The target is the CUB domain of human CUB and sushi domain-containing protein 1.

Target sequence: CGSNLRGPSGVITSPNYPVQYEDNAHCVWVITTTDPDKVIKLAFEEFELERGYDTLTVGDAGKVGDTRSVLYVLTGSSVPDLIVSMSNQMWLHLQSDDSIGSPGFKAVYQEI

Starting nanobody, numbered sequentially along its chain: QVQLVESGGGMVQPGGSLRLSCAASGFTFSLYFMAWVRRAPGKGPEWVSTILGRSSYAYYADSVKGRFTISRDNAKNTLYLQMNSLKPEDTALYYCARADGQIRIGSTDFFDYWGQGTQVTVSS

Backbone model:
Amino acid sequence: CGSNLRGPSGVITSPNYPVQYEDNAHCVWVITTTDPDKVIKLAFEEFELERGYDTLTVGDAGKVGDTRSVLYVLTGSSVPDLIVSMSNQMWLHLQSDDSIGSPGFKAVYQEI
Amino acid sequence: QVQLVESGGGMVQPGGSLRLSCAASGFTFSLYFMAWVRRAPGKGPEWVSTILGRSSYAYYADSVKGRFTISRDNAKNTLYLQMNSLKPEDTALYYCARADGQIRIGSTDFFDYWGQGTQVTVSS
Repeated sequence: CGSNLRGPSGVITSPNYPVQYEDNAHCVWVITTTDPDKVIKLAFEEFELERGYDTLTVGDAGKVGDTRSVLYVLTGSSVPDLIVSMSNQMWLHLQSDDSIGSPGFKAVYQEI
Repeated sequence: QVQLVESGGGMVQPGGSLRLSCAASGFTFSLYFMAWVRRAPGKGPEWVSTILGRSSYAYYADSVKGRFTISRDNAKNTLYLQMNSLKPEDTALYYCARADGQIRIGSTDFFDYWGQGTQVTVSS
């Protein structure tokens, strides 16, 4: 699950949204702007992950999983604040554990 | 009801080590991300390290990476910070903090509860 995405805009949902993402998911999305001088604006419309068990990690350019590129780590059911990348690339990593899943998330991205 | 109580601070020479502990109560510890934040004399809060709820991942400020190790024992509701190769600039009041459902790496935003702090002093 996951994909490589390009601007200028698009929508990202967790697997099986809005029903329930699966256990032990490892989904990666990489968003690249069409204009290398622009950045990615990410806004969440819906966000429900199982607090403490499941995470959505959002990072700037670089390698997915490189802790130095991580901007935010998200869990729980509060809709996150707007996230803006510092470069022309943003990655998202949904990681679920062996717990019961939740509806997941829906986010919209736009290069600005 | 939420209580975070730090301990393990003290005075130590440069190059020394200390292990901080934070006892948590009043909430389901394993469901929350936890962090250490420090405040040096005359300075604002500085994020040190964050650990996720199931302790699979930890994040560190560049100034402490390779020297400090954050860990947690969810069965004992305890957060730890192992500090090695201590330097005078590590002198600070160290706080245990609980995250409010999101963490901005490198920031002290989004922490809803803080302990009283434990003093670490590194001097010859």

All structures and effects on binding described here are computed predictions, not measurements.

Step 1. What does R54K/Y59V, in CDR2 of the starting nanobody, do to binding?

Result: The pair is predicted to impair binding. Lys54 preserves the arginine's salt bridge to target Asp97, but where Tyr59 lies against target Thr67, Val70 and Val73, valine reaches only Thr67. The lost ring is the likelier cause, and the starting design remains the parent sequence.

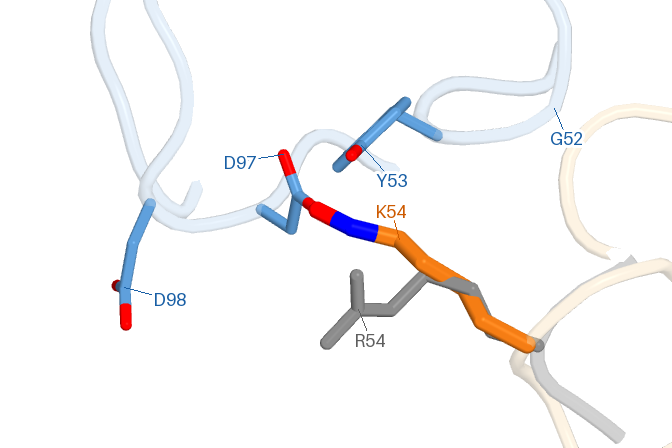
R54K is shown with the old side chain in gray, the new one in orange, and target Gly52, Tyr53, Asp97 and Asp98 in blue. Here and below, any dashes link polar atoms that lie close in one sampled model; some don't hold up in repeat predictions, and the text doesn't count them.

Step 2. How does Y32E/G101Y, spanning CDR1 and CDR3, fare?

Result: It is predicted to impair binding severely and is dropped. In the parent sequence, Tyr32 touches target Arg51, and Gly101 forms a backbone hydrogen bond with target Thr75. The variant cannot be placed reliably on the target, so there are no new contacts to interpret.

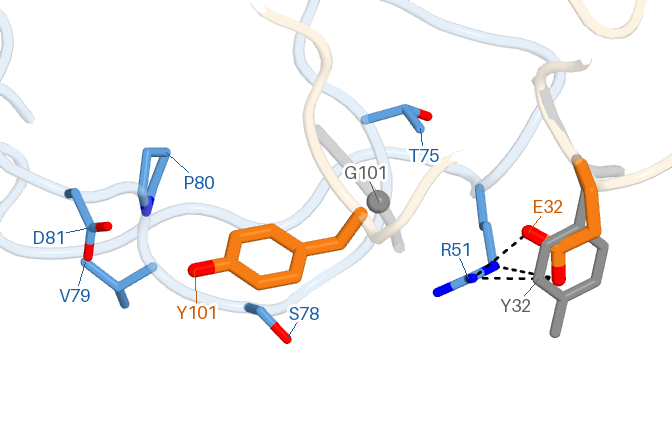
G101Y and Y32E are shown with target Arg51, Thr75 and Ser78 to Asp81.

Step 3. What follows from exchanging leucine and isoleucine in L31I/I105L?

Result: These substitutions are predicted to impair binding and are not kept. CDR1 residue 31 loses target Tyr53, while CDR3 residue 105 keeps its backbone bond to target Leu71 but stops packing against it. Altered branching may loosen the fit at either site.

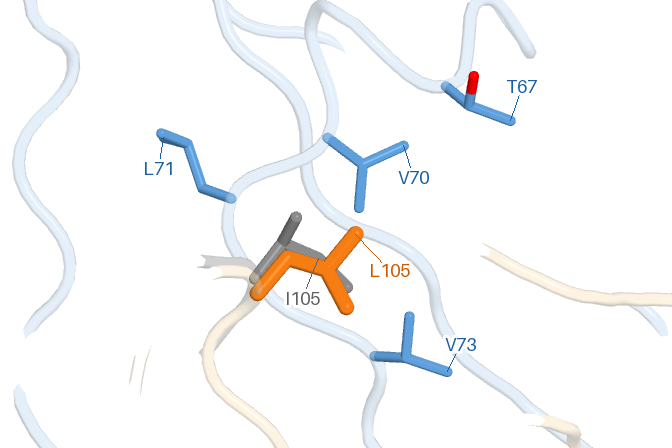
I105L appears beside target Thr67, Val70, Leu71 and Val73.

Step 4. What is the effect of L31G/Y57L, in CDR1 and CDR2?

Result: Predicted binding is about the same, so the parent sequence stays. Gly31 only grazes the target loop where leucine rests on Arg51 and Tyr53, and Leu57 gives up the tyrosine's hydrogen bond to target Gln95. Those contacts may be dispensable, or offset by new ones from Arg104 and Ile105 to target Tyr72 and Val73.

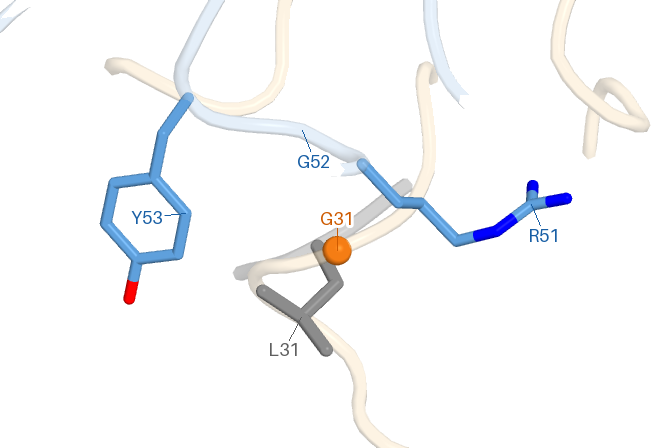
L31G is drawn with target Arg51, Gly52 and Tyr53.

Step 5. How does S55K/I103V, in CDR2 and CDR3, compare with the parent sequence?

Result: It is predicted to improve binding and becomes the parent sequence. Neither serine nor lysine at 55 holds a lasting contact, and Val103 retains the isoleucine's backbone bond to target Val73. Binder Arg54 newly touches target Gly52, but the contacts do not clearly explain the gain.

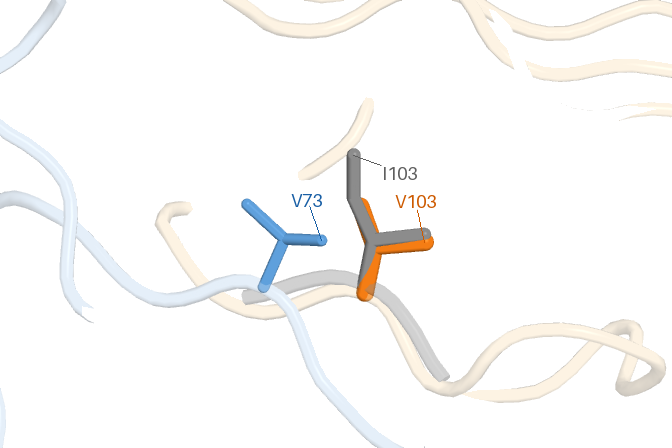
I103V is shown next to target Val73.

Step 6. What happens when R104D reverses a charge in CDR3?

Result: This substitution is predicted to impair binding greatly and is discarded. Aspartate still lies against target Tyr72, but binder Arg54 loses target Gly52 and its salt bridge to Asp97, and binder Tyr32 leaves target Arg51. The arginine's length or charge may help position the whole nanobody.

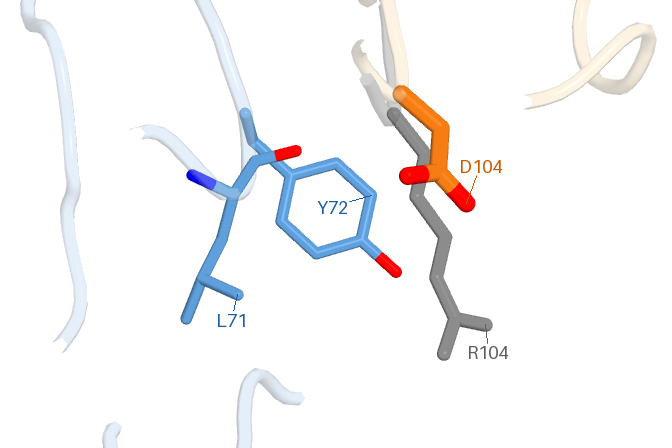
R104D appears with target Leu71 and Tyr72.

Step 7. What does R54H do in CDR2?

Result: It is predicted to leave binding essentially unchanged and is not adopted. Histidine trades the salt bridge with target Asp97 for hydrogen bonds to target Tyr53 and the backbone of Gly52, suggesting that the bridge is replaceable.

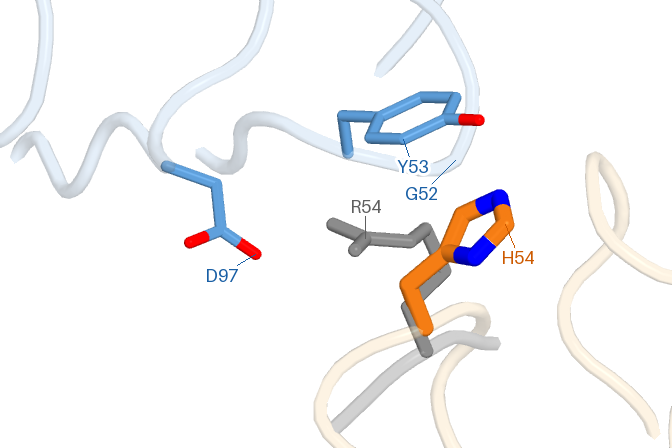
R54H is drawn with target Gly52, Tyr53 and Asp97.

Step 8. How does the design respond to F33R/R104L?

Result: The pair is predicted to impair binding sharply and is set aside. In the parent sequence, Phe33 of CDR1 covers target Thr55, Val73 and Thr75, and Arg104 meets target Tyr72. A charge may suit the Phe33 patch poorly, but the modelled complex is too uncertain to tell, and replacing Arg104 could be enough.

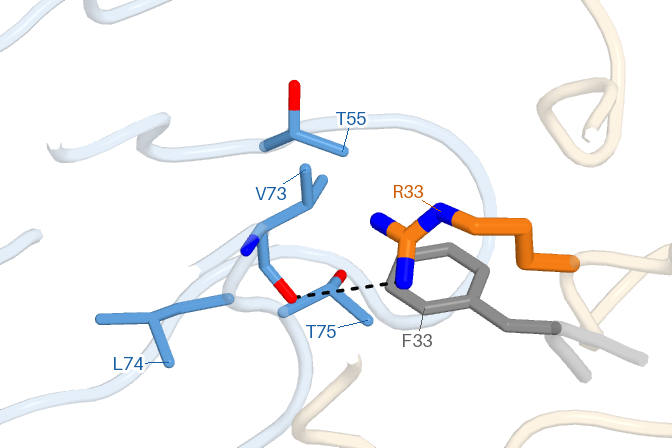
F33R is shown with target Thr55, Val73, Leu74 and Thr75.

Step 9. What comes of the adjacent CDR3 substitutions V103F/R104V?

Result: Together they are predicted to impair binding strongly, and neither is kept. Local contacts with target Tyr72 and Val73 survive, and Phe103 adds packing on Val73. In CDR2, however, Leu52 loses target Val73 and Arg54 loses its bridge to target Asp97. That bridge also breaks with R104D, hinting at a shared cause.

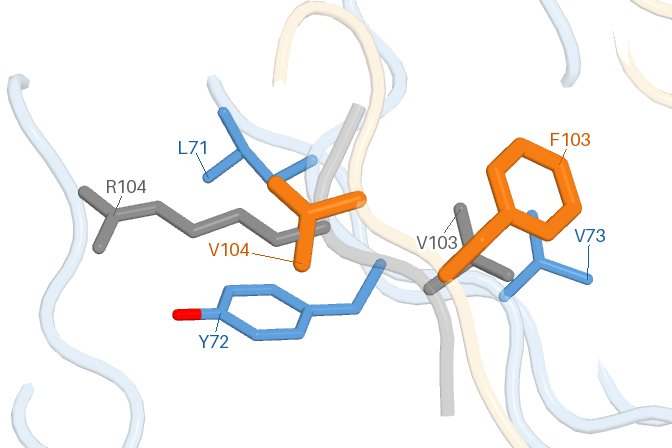
V103F and R104V appear alongside target Leu71, Tyr72 and Val73.

Step 10. What happens with the alanines of Y59A/Q102A?

Result: They are predicted to impair binding severely, leaving the parent sequence in place. They remove the ring that spans target Thr67, Val70 and Val73 and the CDR3 side chain that meets target Tyr72, Leu74 and Pro80. No dependable bound arrangement emerges, and either loss could matter.

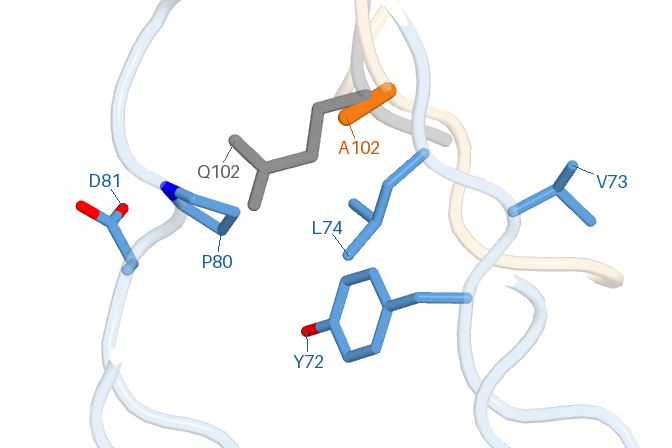
Q102A is drawn with target Tyr72 to Leu74, Pro80 and Asp81.

Step 11. How does L31E/G101Y affect binding?

Result: This combination is predicted to impair binding greatly and is dropped. Glu31 loses target Tyr53. Tyr101 keeps the backbone bond to target Thr75 and adds a hydrogen bond to Arg51, yet binder Gln102 and Phe110 part from target Pro80 and Asp81. Bulk at 101 may displace the rest of CDR3.

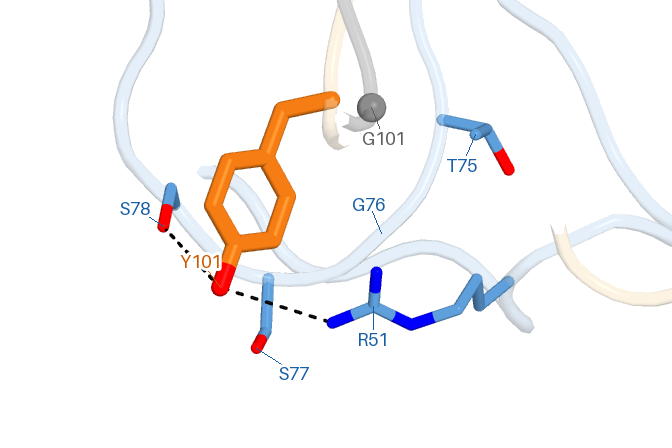
G101Y is shown with target Arg51 and Thr75 to Ser78.

Step 12. What does Y59P do on its own?

Result: Proline here is predicted to impair binding and is not retained. The tyrosine's contacts with target Thr67, Val70 and Val73 disappear, although binder Tyr57 picks up Thr67. Alongside the valine and alanine variants, this suggests that a large ring is needed to span the patch.

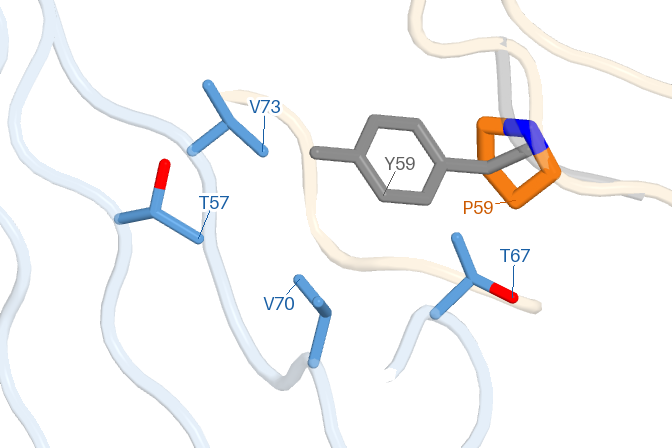
Y59P appears with target Thr57, Thr67, Val70 and Val73.

Step 13. What is the outcome of Y57I/F110Y, in CDR2 and CDR3?

Result: The pair is predicted to improve binding and is carried forward. Ile57 forfeits the hydrogen bond to target Gln95, while Tyr110 forms one with target Asp81, which phenylalanine only touches. A hydroxyl is a good partner for a carboxylate and plausibly helps, though the substitutions are not tested separately.

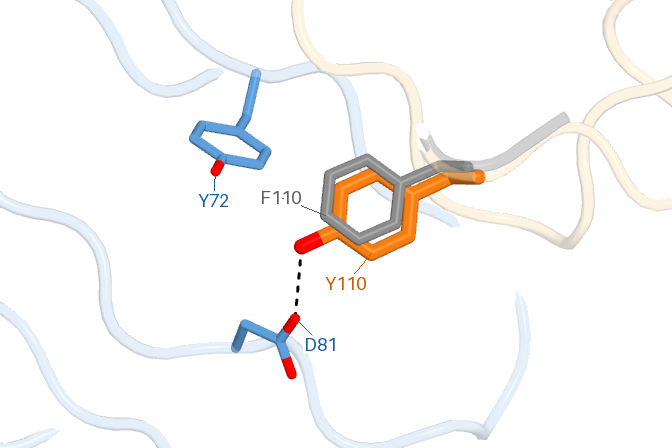
F110Y is drawn beside target Tyr72 and Asp81.

Step 14. How does L31K/G101V compare with this parent sequence?

Result: It is predicted to impair binding and is discarded. Lys31 loses target Tyr53 and sits against the like-charged target Arg51. Val101 adds packing on target Thr75, but CDR3 packing on target Pro80 and Asp81 is lost, as in step 11.

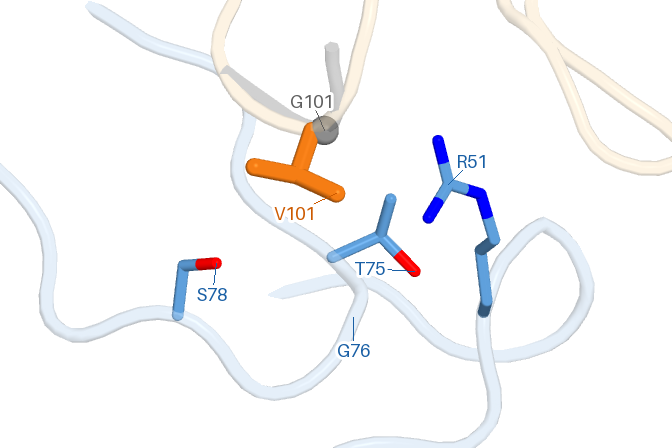
G101V is shown with target Arg51, Thr75, Gly76 and Ser78.

Step 15. What happens when F33G/G101L removes one side chain and adds another?

Result: The exchange is predicted to impair binding heavily and is not kept. Gly33 loses the ring's contacts with target Val73 and Thr75, while Leu101 leans on target Arg51 and binder Leu31 leaves it. A gap at 33 and crowding at 101 could both contribute.

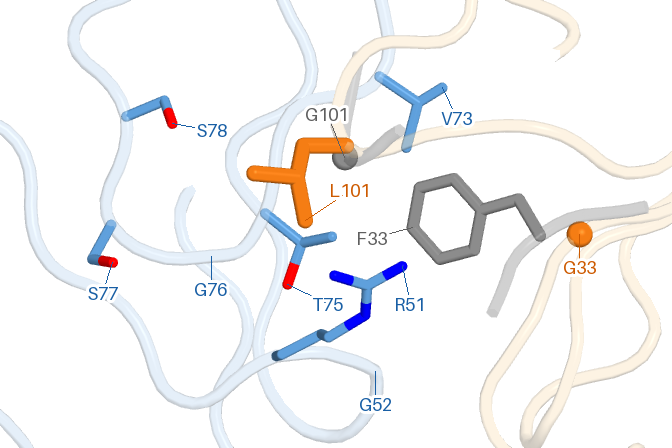
G101L and F33G appear with target Arg51, Gly52, Val73 and Thr75 to Ser78.

Step 16. What does G53P do in CDR2?

Result: This substitution is predicted to improve binding and joins the parent sequence. Pro53 rests against target Gly52, whereas glycine has no stable contact. Binder Tyr32 gains a hydrogen bond to target Arg51 and Val103 settles against target Val73, although Leu31 loses its contacts. Proline may both fill space and stiffen the loop in a useful shape.

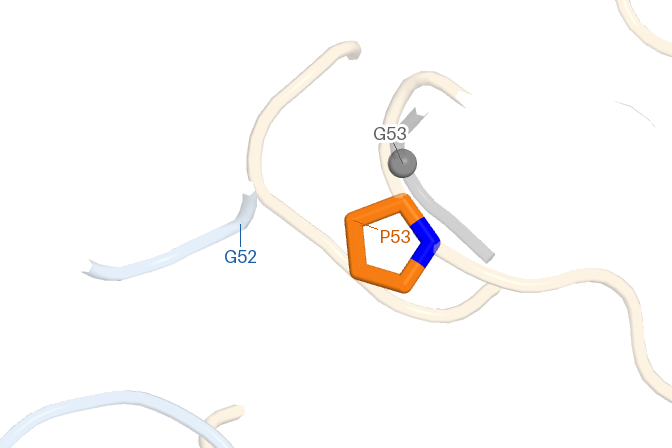
G53P is drawn next to target Gly52.

Step 17. How does Y32F/D100R, in CDR1 and CDR3, fare?

Result: It is predicted to impair binding and is set aside. Target Arg51 loses both its hydrogen bond with Tyr32 and its salt bridge with Asp100 of the binder. Phe32 makes no lasting contact, and although Arg100 still touches Arg51, pairing like charges is probably costly.

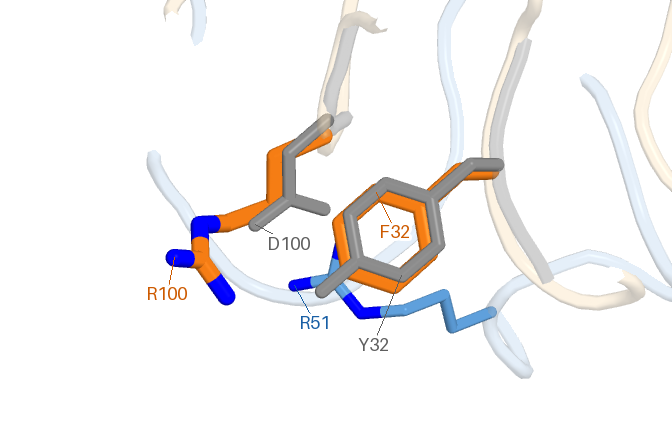
D100R and Y32F are shown with target Arg51.

Step 18. What is the effect of the aromatic pair R54W/Q102Y?

Result: These substitutions are predicted to impair binding greatly and are dropped. Trp54 extends to target Thr55, and Tyr102 presses on target Tyr72, Leu74 and Ser78 to Pro80, a region the glutamine now only brushes. Meanwhile, Tyr110 loses its hydrogen bond to target Asp81 and Val103 its packing on target Val73, so added bulk may disturb more useful contacts.

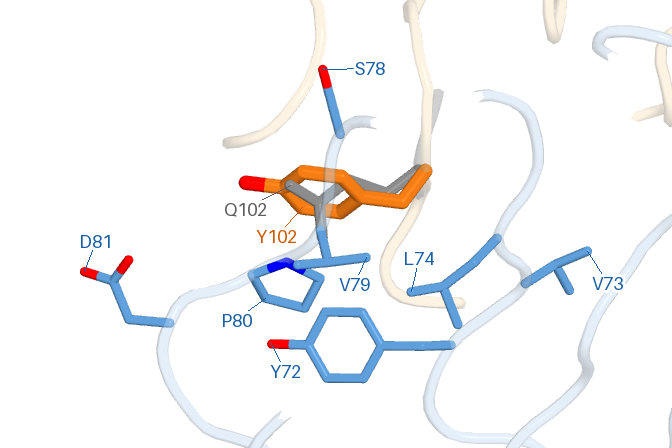
Q102Y appears with target Tyr72 to Leu74 and Ser78 to Asp81.

Step 19. What follows from Y110N in CDR3?

Result: Asparagine is predicted to impair binding, so tyrosine stays. Packing against target Tyr72 and Asp81 vanishes along with the hydrogen bond to Asp81. A polar group apparently needs the ring's reach to be useful here.

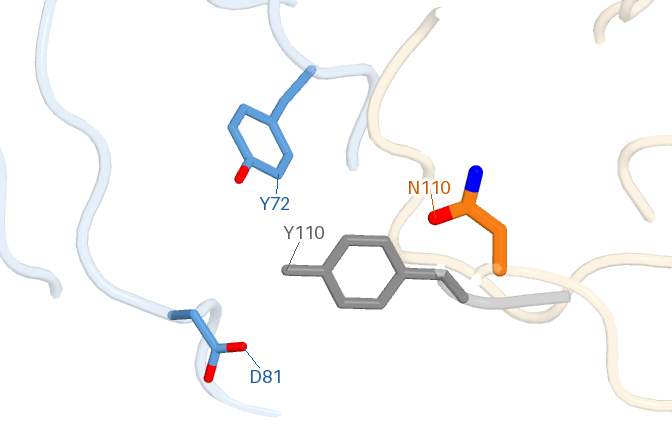
Y110N is drawn with target Tyr72 and Asp81.

The best design overall carries G53P/S55K/Y57I/I103V/F110Y, which together are predicted to improve binding greatly over the start.

Final sequence: QVQLVESGGGMVQPGGSLRLSCAASGFTFSLYFMAWVRRAPGKGPEWVSTILPRKSIAYYADSVKGRFTISRDNAKNTLYLQMNSLKPEDTALYYCARADGQVRIGSTDYFDYWGQGTQVTVSS

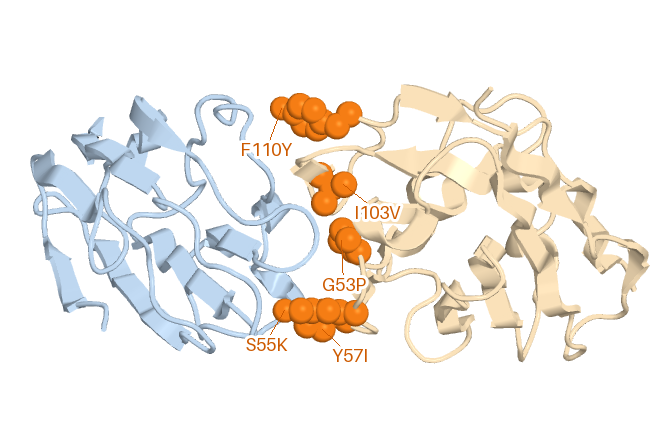
The final complex is shown with the target in pale blue, the binder in pale orange and the side chains that differ from the start as orange spheres.

The predictions favor a binder whose CDR3 backbone pairs with target Leu71, Val73 and Thr75 through residues 105, 103 and 101. The preferred residues are glycine at 101, a compact valine at 103, arginine at 104 and isoleucine at 105. Binder Phe33, Leu52 and Tyr59 supply aromatic and nonpolar cover around target Val73, and Pro53 fits against target Gly52. The target's charged residues favor complementary partners, with binder Tyr32 and Asp100 at Arg51 and binder Tyr110 at Asp81. Binder positions 31 and 57 appear less demanding, and 54 accepts histidine.

The predictions argue most directly against replacing Arg104 or removing the rings at 59 and 110. Evidence from paired substitutions also discourages any side chain at 101, loss of Phe33, a positive charge facing target Arg51, and large aromatics at 54, 102 or 103, even where they add contacts.